Mutations in a minibinder against Saccharomycetaceae ferroxidase

The target is ferroxidase from Saccharomycetaceae.

Target sequence: MRAPPELAQLTPQAYHKQADEFLNDLLDRLEALGDERPDIIADSEYSQGVLTLSVPALGTYVINKQPPNKQIWLSSPVSGPNRYDLIDGEWVSLRDGSRLMAVLSRELGRALDNPDYAL

Starting binder sequence: SLAHLSDEEAERLIEEIVRRVKAGRPAEGLAILFKAVNQLEDSLRAIEVQEQLLKRLEEEYRKRPSAALRQAVEWTRELLEDYQRAYAAAQ

Predicted structure:
Amino acid sequence: MRAPPELAQLTPQAYHKQADEFLNDLLDRLEALGDERPDIIADSEYSQGVLTLSVPALGTYVINKQPPNKQIWLSSPVSGPNRYDLIDGEWVSLRDGSRLMAVLSRELGRALDNPDYAL
Amino acid sequence: SLAHLSDEEAERLIEEIVRRVKAGRPAEGLAILFKAVNQLEDSLRAIEVQEQLLKRLEEEYRKRPSAALRQAVEWTRELLEDYQRAYAAAQ
Repeated sequence: MRAPPELAQLTPQAYHKQADEFLNDLLDRLEALGDERPDIIADSEYSQGVLTLSVPALGTYVINKQPPNKQIWLSSPVSGPNRYDLIDGEWVSLRDGSRLMAVLSRELGRALDNPDYAL
Repeated sequence: SLAHLSDEEAERLIEEIVRRVKAGRPAEGLAILFKAVNQLEDSLRAIEVQEQLLKRLEEEYRKRPSAALRQAVEWTRELLEDYQRAYAAAQ
């Protein structure tokens, strides 16, 4: 017997929709930050499922869709690699329970010298 | 086209990735890889390209070990394993 559809897993179509919505929203926020603080965000781009973010003080972030697992991967120059699953509308790491947006906000907050920063 | 990658295109892709990694920019190399495999509709082709890249990165690491090459090898292995598991599950 297979698990009921609502309990089994995210469809490929819903995954791409949710991941693209998240990554495009993230790009919009990073572009707004880069407009305000070009000394902190040198460049941000979302193309072909891959978001690249250049933060001179920290290094280069890569945040990308991982369709085979229906995940988003983070390659952070600060915290290293992590994988995020879509859980209750949020991208969450099963390794450490962190939310992807919260990790990015905290790490950028350090570059901004603002511990309360939120994207 | 974007749904298909010729042998010549795959070789140029692999050379570009390796060049970025050897220059100490493994994240840039991996971004190129992720973009390419995200566009490939043929999962066997995506696996094949990753296998070719992994072999090449391992060769370069053996010649001249570096943190950038080690990182690129590790991430390419993880990516390949994900694709292999997904392909096997679909059979």

All structures and binding effects described here are computed, not measured.

1. The first variant changes A to G at position 27 of the binder, where alanine grazes target T60 and V62. The mutation is predicted to be harmful. Glycine keeps those faint contacts and binder K35 gains a hydrogen bond to target S47, so the cost may lie in glycine's tendency to destabilize helices.

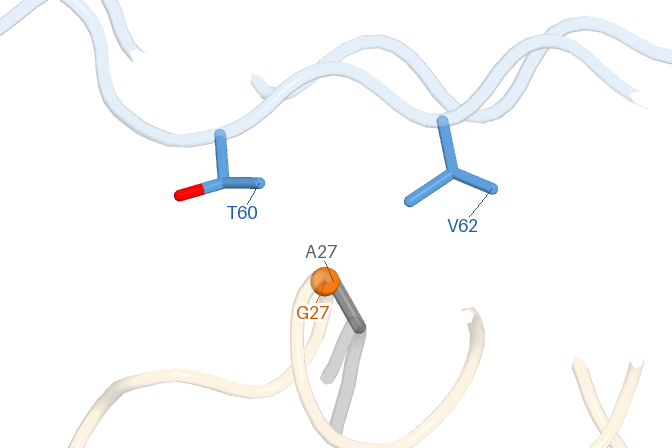
A to G at position 27, with the old residue in gray, the new in orange, and target T60 and V62 in blue. Only one of the repeated predictions is pictured each time, with dashes for its possible hydrogen bonds; the description keeps to bonds found in a majority of the models.

2. K to L at position 35 replaces a lysine lying against target S47, Q48 and V50. This is expected to hurt greatly relative to the starting design. Leucine meets target V50 and V62 instead, suggesting that the polar S47 and Q48 need a longer, polar partner.

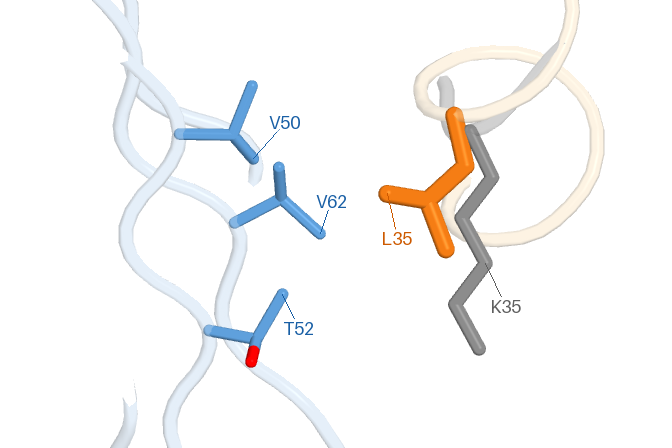
K to L at position 35 near target V50, T52 and V62, with the old binder overlaid on the new pose.

3. L to A at position 79 shortens a residue that only brushes target Q66 and W73. The mutation is predicted to be very helpful, giving the best design so far. Alanine rests against W73, perhaps because removing the branched leucine lets helix 4 settle against the ring.

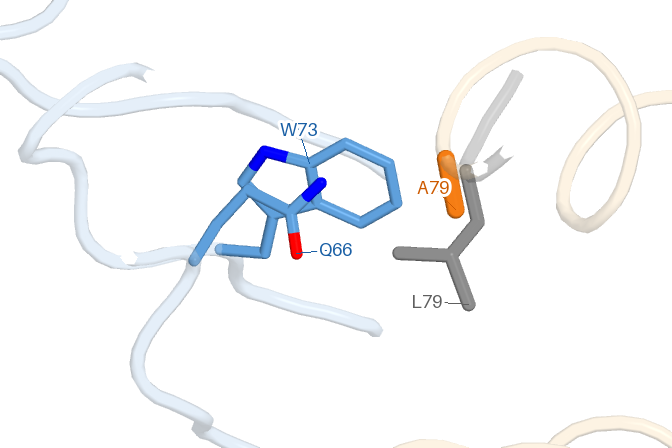
L to A at position 79 beside target Q66 and W73.

4. This variant combines A to I at position 27, A to E at position 79 and D to N at position 82. Binder A27 grazes target V62 and S75, and A79 meets target W73. Binder D82 touches target P68, hydrogen bonds to Q66 and N69, and forms a salt bridge with R83. The set is expected to hurt badly. No reliable pose emerges, so contacts cannot explain the result.

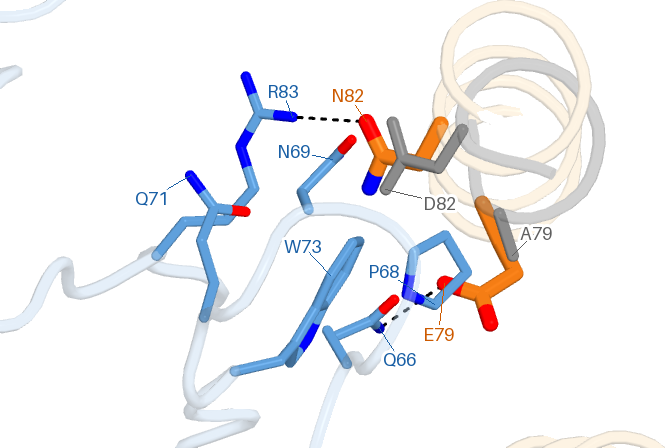
D to N at position 82 and A to E at position 79, near target Q66, N69, W73 and R83.

5. A to Y at position 27, K to R at position 35 and D to F at position 82 alter residues near target V62, Q48 and R83, respectively. Together they are predicted to be very harmful. Tyrosine contacts target T60 and V62, arginine bonds to the target's S47 backbone, and phenylalanine lies against target N69 and W73. These gains may not repay the loss of aspartate's polar bonds.

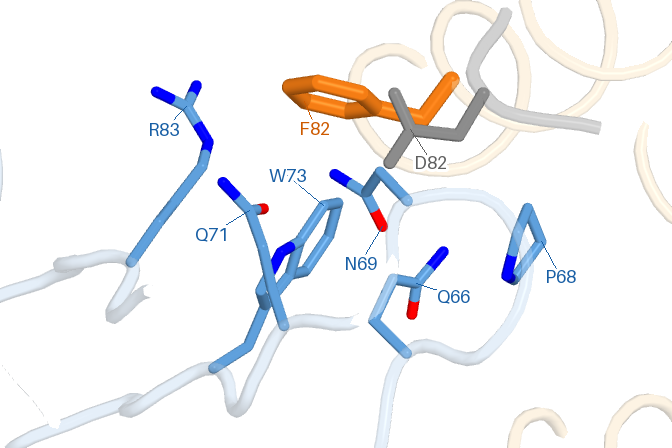
D to F at position 82 among target Q66, N69, W73 and R83.

6. The next mutations are A to D at position 27, F to E at position 34 and K to A at position 35. Alanine lies near target V62, phenylalanine against N64 and W73, and lysine against Q48 and V50. The combination is expected to hurt severely. The binder adopts a different pose, with aspartate at target P77, glutamate at S75 and the new alanine lacking a steady partner. Two added acids probably suit this partly hydrophobic surface poorly.

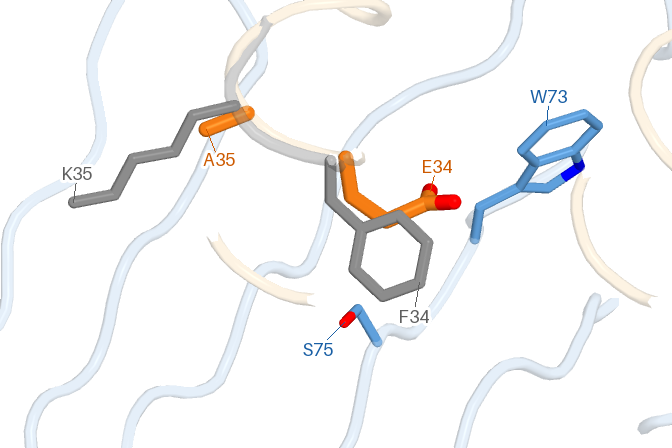
F to E at position 34 and K to A at position 35, with target W73 and S75 and the old binder overlaid on the new pose.

7. A to V at position 31, A to Y at position 79 and Y to M at position 83 replace residues touching target V62, W73 and P68, respectively. This variant is predicted to be very harmful. Valine adds target V50 and methionine keeps P68, but tyrosine meets Q66 rather than W73. Binder D82 loses its hydrogen bonds to target Q66 and N69, possibly through crowding by the new ring.

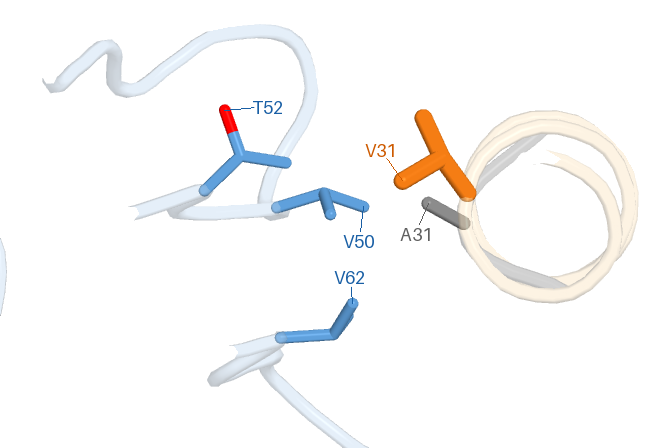
A to V at position 31 beside target V50, T52 and V62.

8. N to A at position 38 accompanies D to E at position 82 and Y to W at position 83. On the target, asparagine bonds to the Q48 backbone, aspartate engages Q66, N69 and R83, and tyrosine touches P68. The mutations are expected to hurt. The pose shifts, leaving alanine without steady contact, glutamate against target W73, and tryptophan against Q66 and P68. The lost polar bonds are a likely cause.

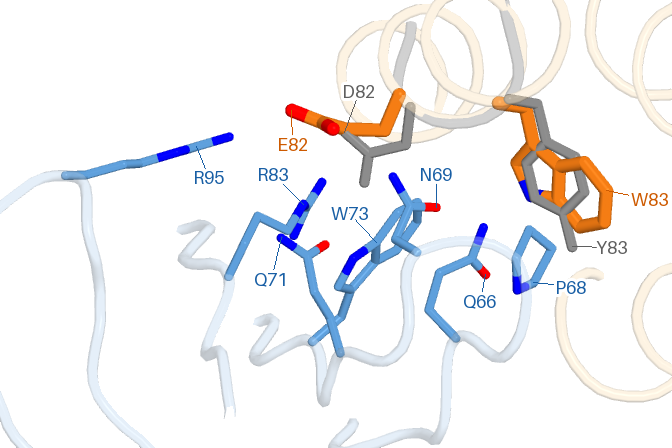
D to E at position 82 and Y to W at position 83 near target Q66, P68 and W73, with the old binder overlaid on the new pose.

9. This variant carries W to R at position 75, A to N at position 79 and A to S at position 90. Tryptophan touches target S75 and P81, position 79 meets target W73, and position 90 has no steady partner. The set is predicted to be helpful and becomes the best design so far. Arginine lies along target W73 and P81, hydrogen bonding to S75 and the L74 and N82 backbones, while asparagine bonds to target Q66. These bonds may outweigh the lost salt bridge between binder E78 and target R83, though no mutation can be credited alone.

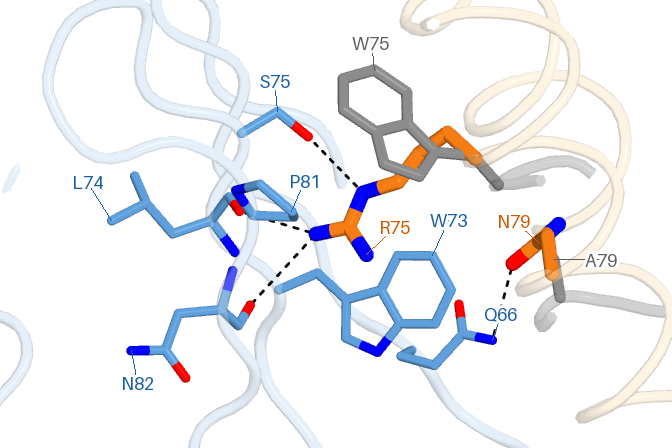
W to R at position 75 and A to N at position 79, with target Q66, W73, L74, S75, P81 and N82.

10. R to M at position 75 replaces the arginine bonded to target L74, S75 and N82. The change is predicted to be harmless but no improvement, so arginine stays. Methionine still touches target W73 and P81, and binder E78 regains its salt bridge, perhaps offsetting the missing hydrogen bonds.

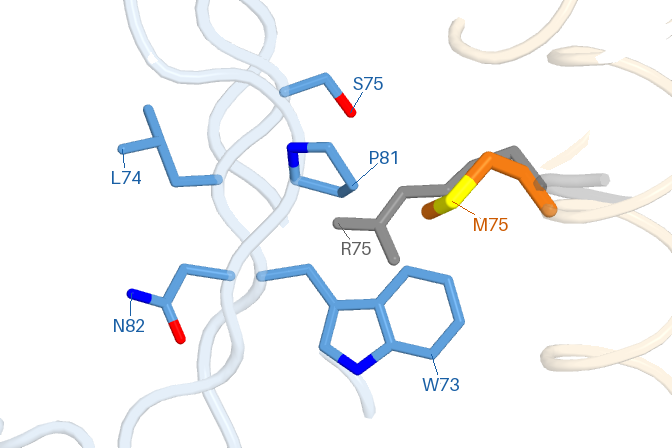
R to M at position 75 near target W73, S75 and P81.

11. A to Y at position 31, N to I at position 38 and D to E at position 82 come next. Alanine skims target V50 and T52, asparagine bonds to the Q48 backbone, and aspartate engages Q66, N69 and R83. The trio is expected to hurt greatly. The binder cannot be placed reliably, so crowding and lost polar bonds remain only possible causes.

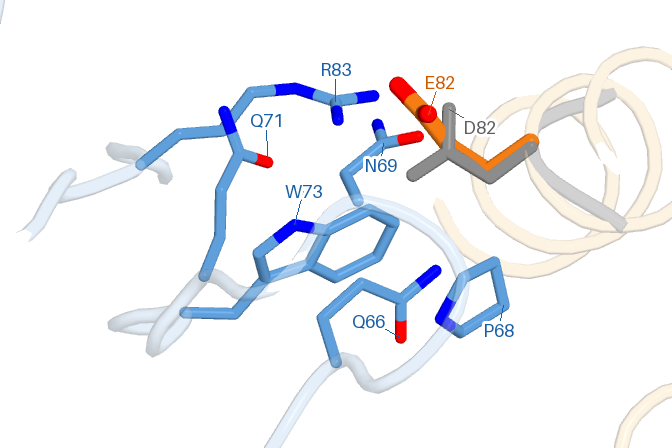
D to E at position 82 near target Q66, N69 and R83, with the variant overlaid on the earlier pose.

12. A to E at position 27 puts a charge where alanine touches target T60. It is predicted to be harmful. Glutamate reaches target T60 and V62, but binder R75 loses both backbone hydrogen bonds, suggesting that the larger residue disturbs the neighboring fit.

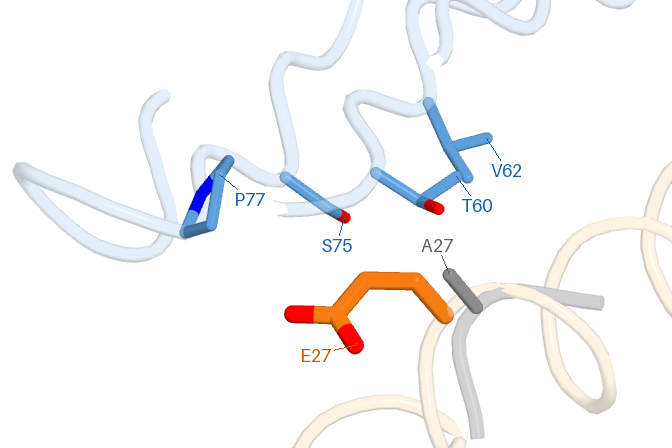
A to E at position 27 near target T60, V62, S75 and P77.

13. K to R at position 63 changes a helix 3 residue with no lasting target contact. The swap is expected to be neutral and is not kept. Arginine also finds no partner and preserves the charge, which likely explains the indifference.

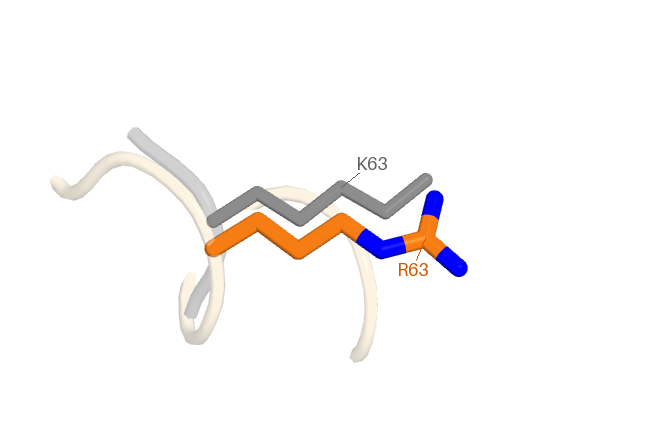
K to R at position 63, with no target residue near enough to draw.

14. F to R at position 34 removes a ring resting on target V62, N64 and W73. This is predicted to be very harmful. Arginine bonds to N64 and keeps W73 but loses V62, while binder R75 loses its contact with target W73 and its bonds to L74 and S75. The site probably prefers an uncharged, hydrophobic residue.

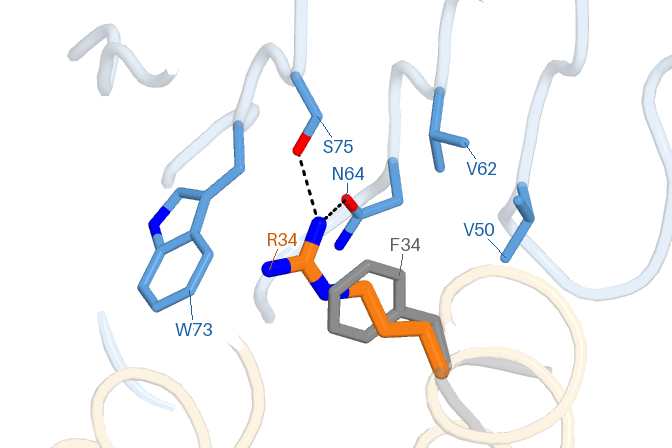
F to R at position 34 among target V62, N64, W73 and S75.

15. F to W at position 34 enlarges the same ring, beside target V62, N64 and W73. The mutation is expected to hurt. Tryptophan keeps N64 and W73 but not V62. Despite gains elsewhere, binder K35 and R75 each lose a hydrogen bond, so the ring may be too bulky.

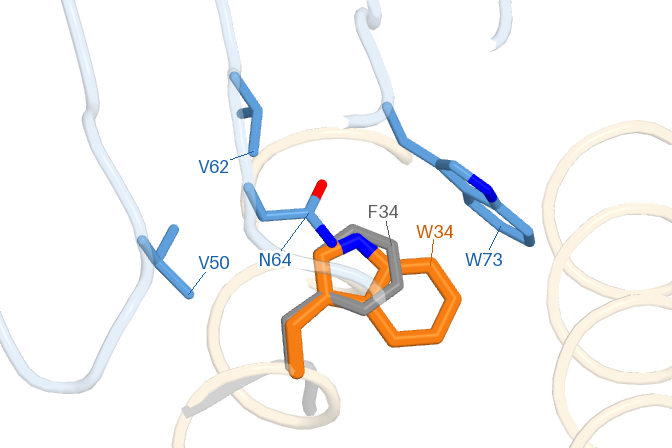
F to W at position 34 among target V50, V62, N64 and W73.

16. F to M at position 34 joins A to T at position 72 and N to A at position 79. Phenylalanine contacts target V62, N64 and W73, alanine has no steady partner, and asparagine bonds to target Q66 and touches W73. Expected to help, this variant becomes the best design so far. Methionine keeps N64 and W73, the restored alanine keeps W73, and threonine makes no lasting contact. Binder L30 now reaches target V62. Flexible methionine may ease the fit, but its contribution is not isolated.

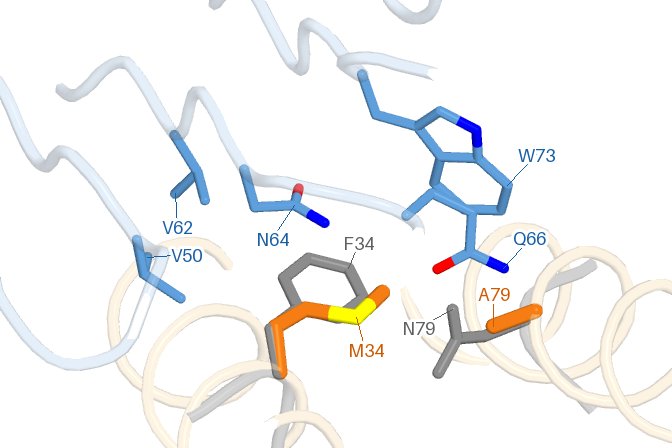
F to M at position 34 and N to A at position 79, near target V62, N64, Q66 and W73.

17. L to K at position 30, M to Q at position 34 and N to L at position 38 affect helix 2. Leucine touches target V62, methionine meets N64 and W73, and asparagine bonds to the Q48 backbone. The set is predicted to be very harmful. The pose shifts and all three positions lose steady contact, plausibly because their pattern of polar and hydrophobic side chains is reversed.

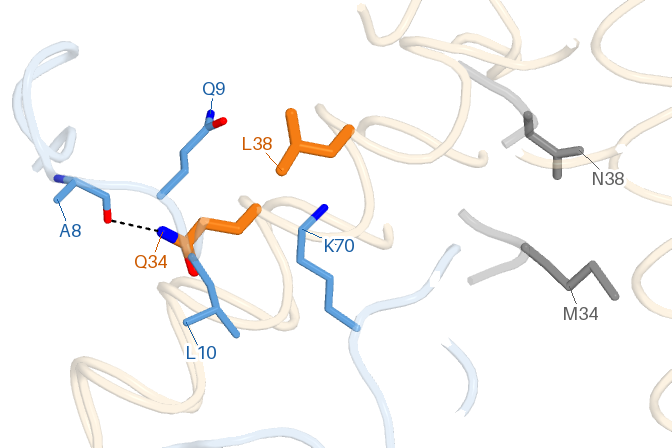
M to Q at position 34 and N to L at position 38, with target A8, Q9, L10 and K70 and the old binder overlaid on the new pose.

18. A to M at position 79 lengthens a residue lying against target W73. It is predicted to be harmless, without benefit, and alanine stays. Methionine keeps that contact, although binder M34 loses its own with W73. An unbranched, flexible chain apparently fits here, so size alone does not govern this position.

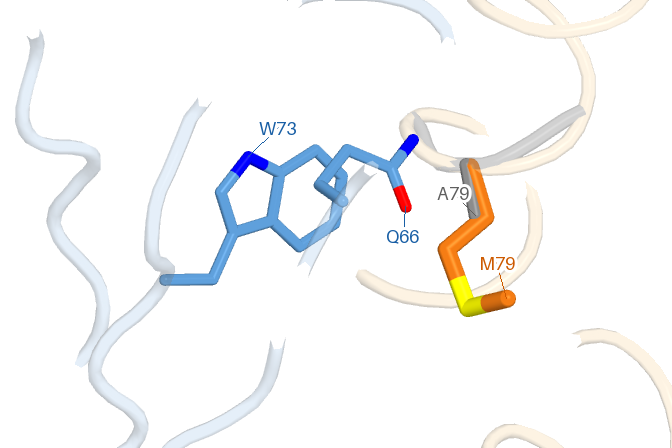
A to M at position 79 beside target Q66 and W73.

19. D to M at position 82 replaces the aspartate bonded to target Q66, N69 and R83. This is expected to hurt. Methionine touches target N69 and W73, but this packing apparently cannot replace the hydrogen bonds and salt bridge.

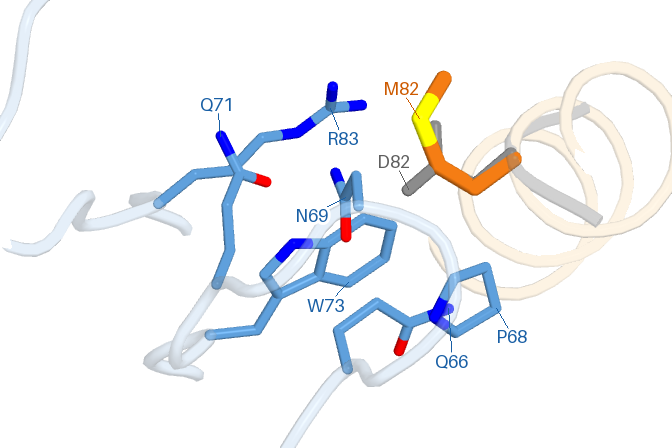
D to M at position 82 among target Q66, N69, W73 and R83.

Variant 16 is the best overall and is predicted to bind far better than the starting design, with a confidently modelled interface. It differs from the start by M34, T72, R75, A79 and S90.

Final binder sequence: SLAHLSDEEAERLIEEIVRRVKAGRPAEGLAILMKAVNQLEDSLRAIEVQEQLLKRLEEEYRKRPSAALRQTVERTREALEDYQRAYAASQ

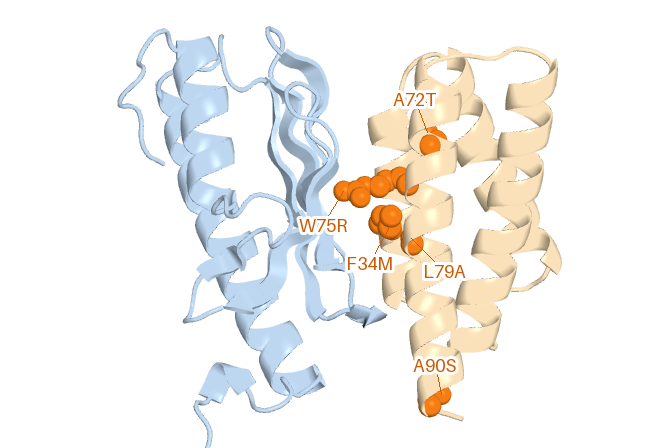
The final complex, with the target in pale blue, the binder in pale orange and side chains that differ from the start as orange spheres.

The predictions favor a binder whose helices 2 and 4 cover target V62 and W73, with polar bonds around that patch. On helix 2, they favor alanine at position 27 and methionine or phenylalanine at 34, rather than a charged residue or tryptophan. Binder L30 covers target V62, while K35 and N38 supply polar partners for target S47 and Q48, although positions 30 and 38 are never changed alone.

On helix 4, the predictions favor alanine or methionine at position 79 against target W73, rather than leucine. Position 75 accepts a long, flexible arginine or methionine along target W73 and P81. Aspartate is preferred at 82, where it links target Q66, N69 and R83. Trading the polar side chains at binder positions 35 or 82 for hydrophobic ones is expected to weaken binding, even when new packing appears.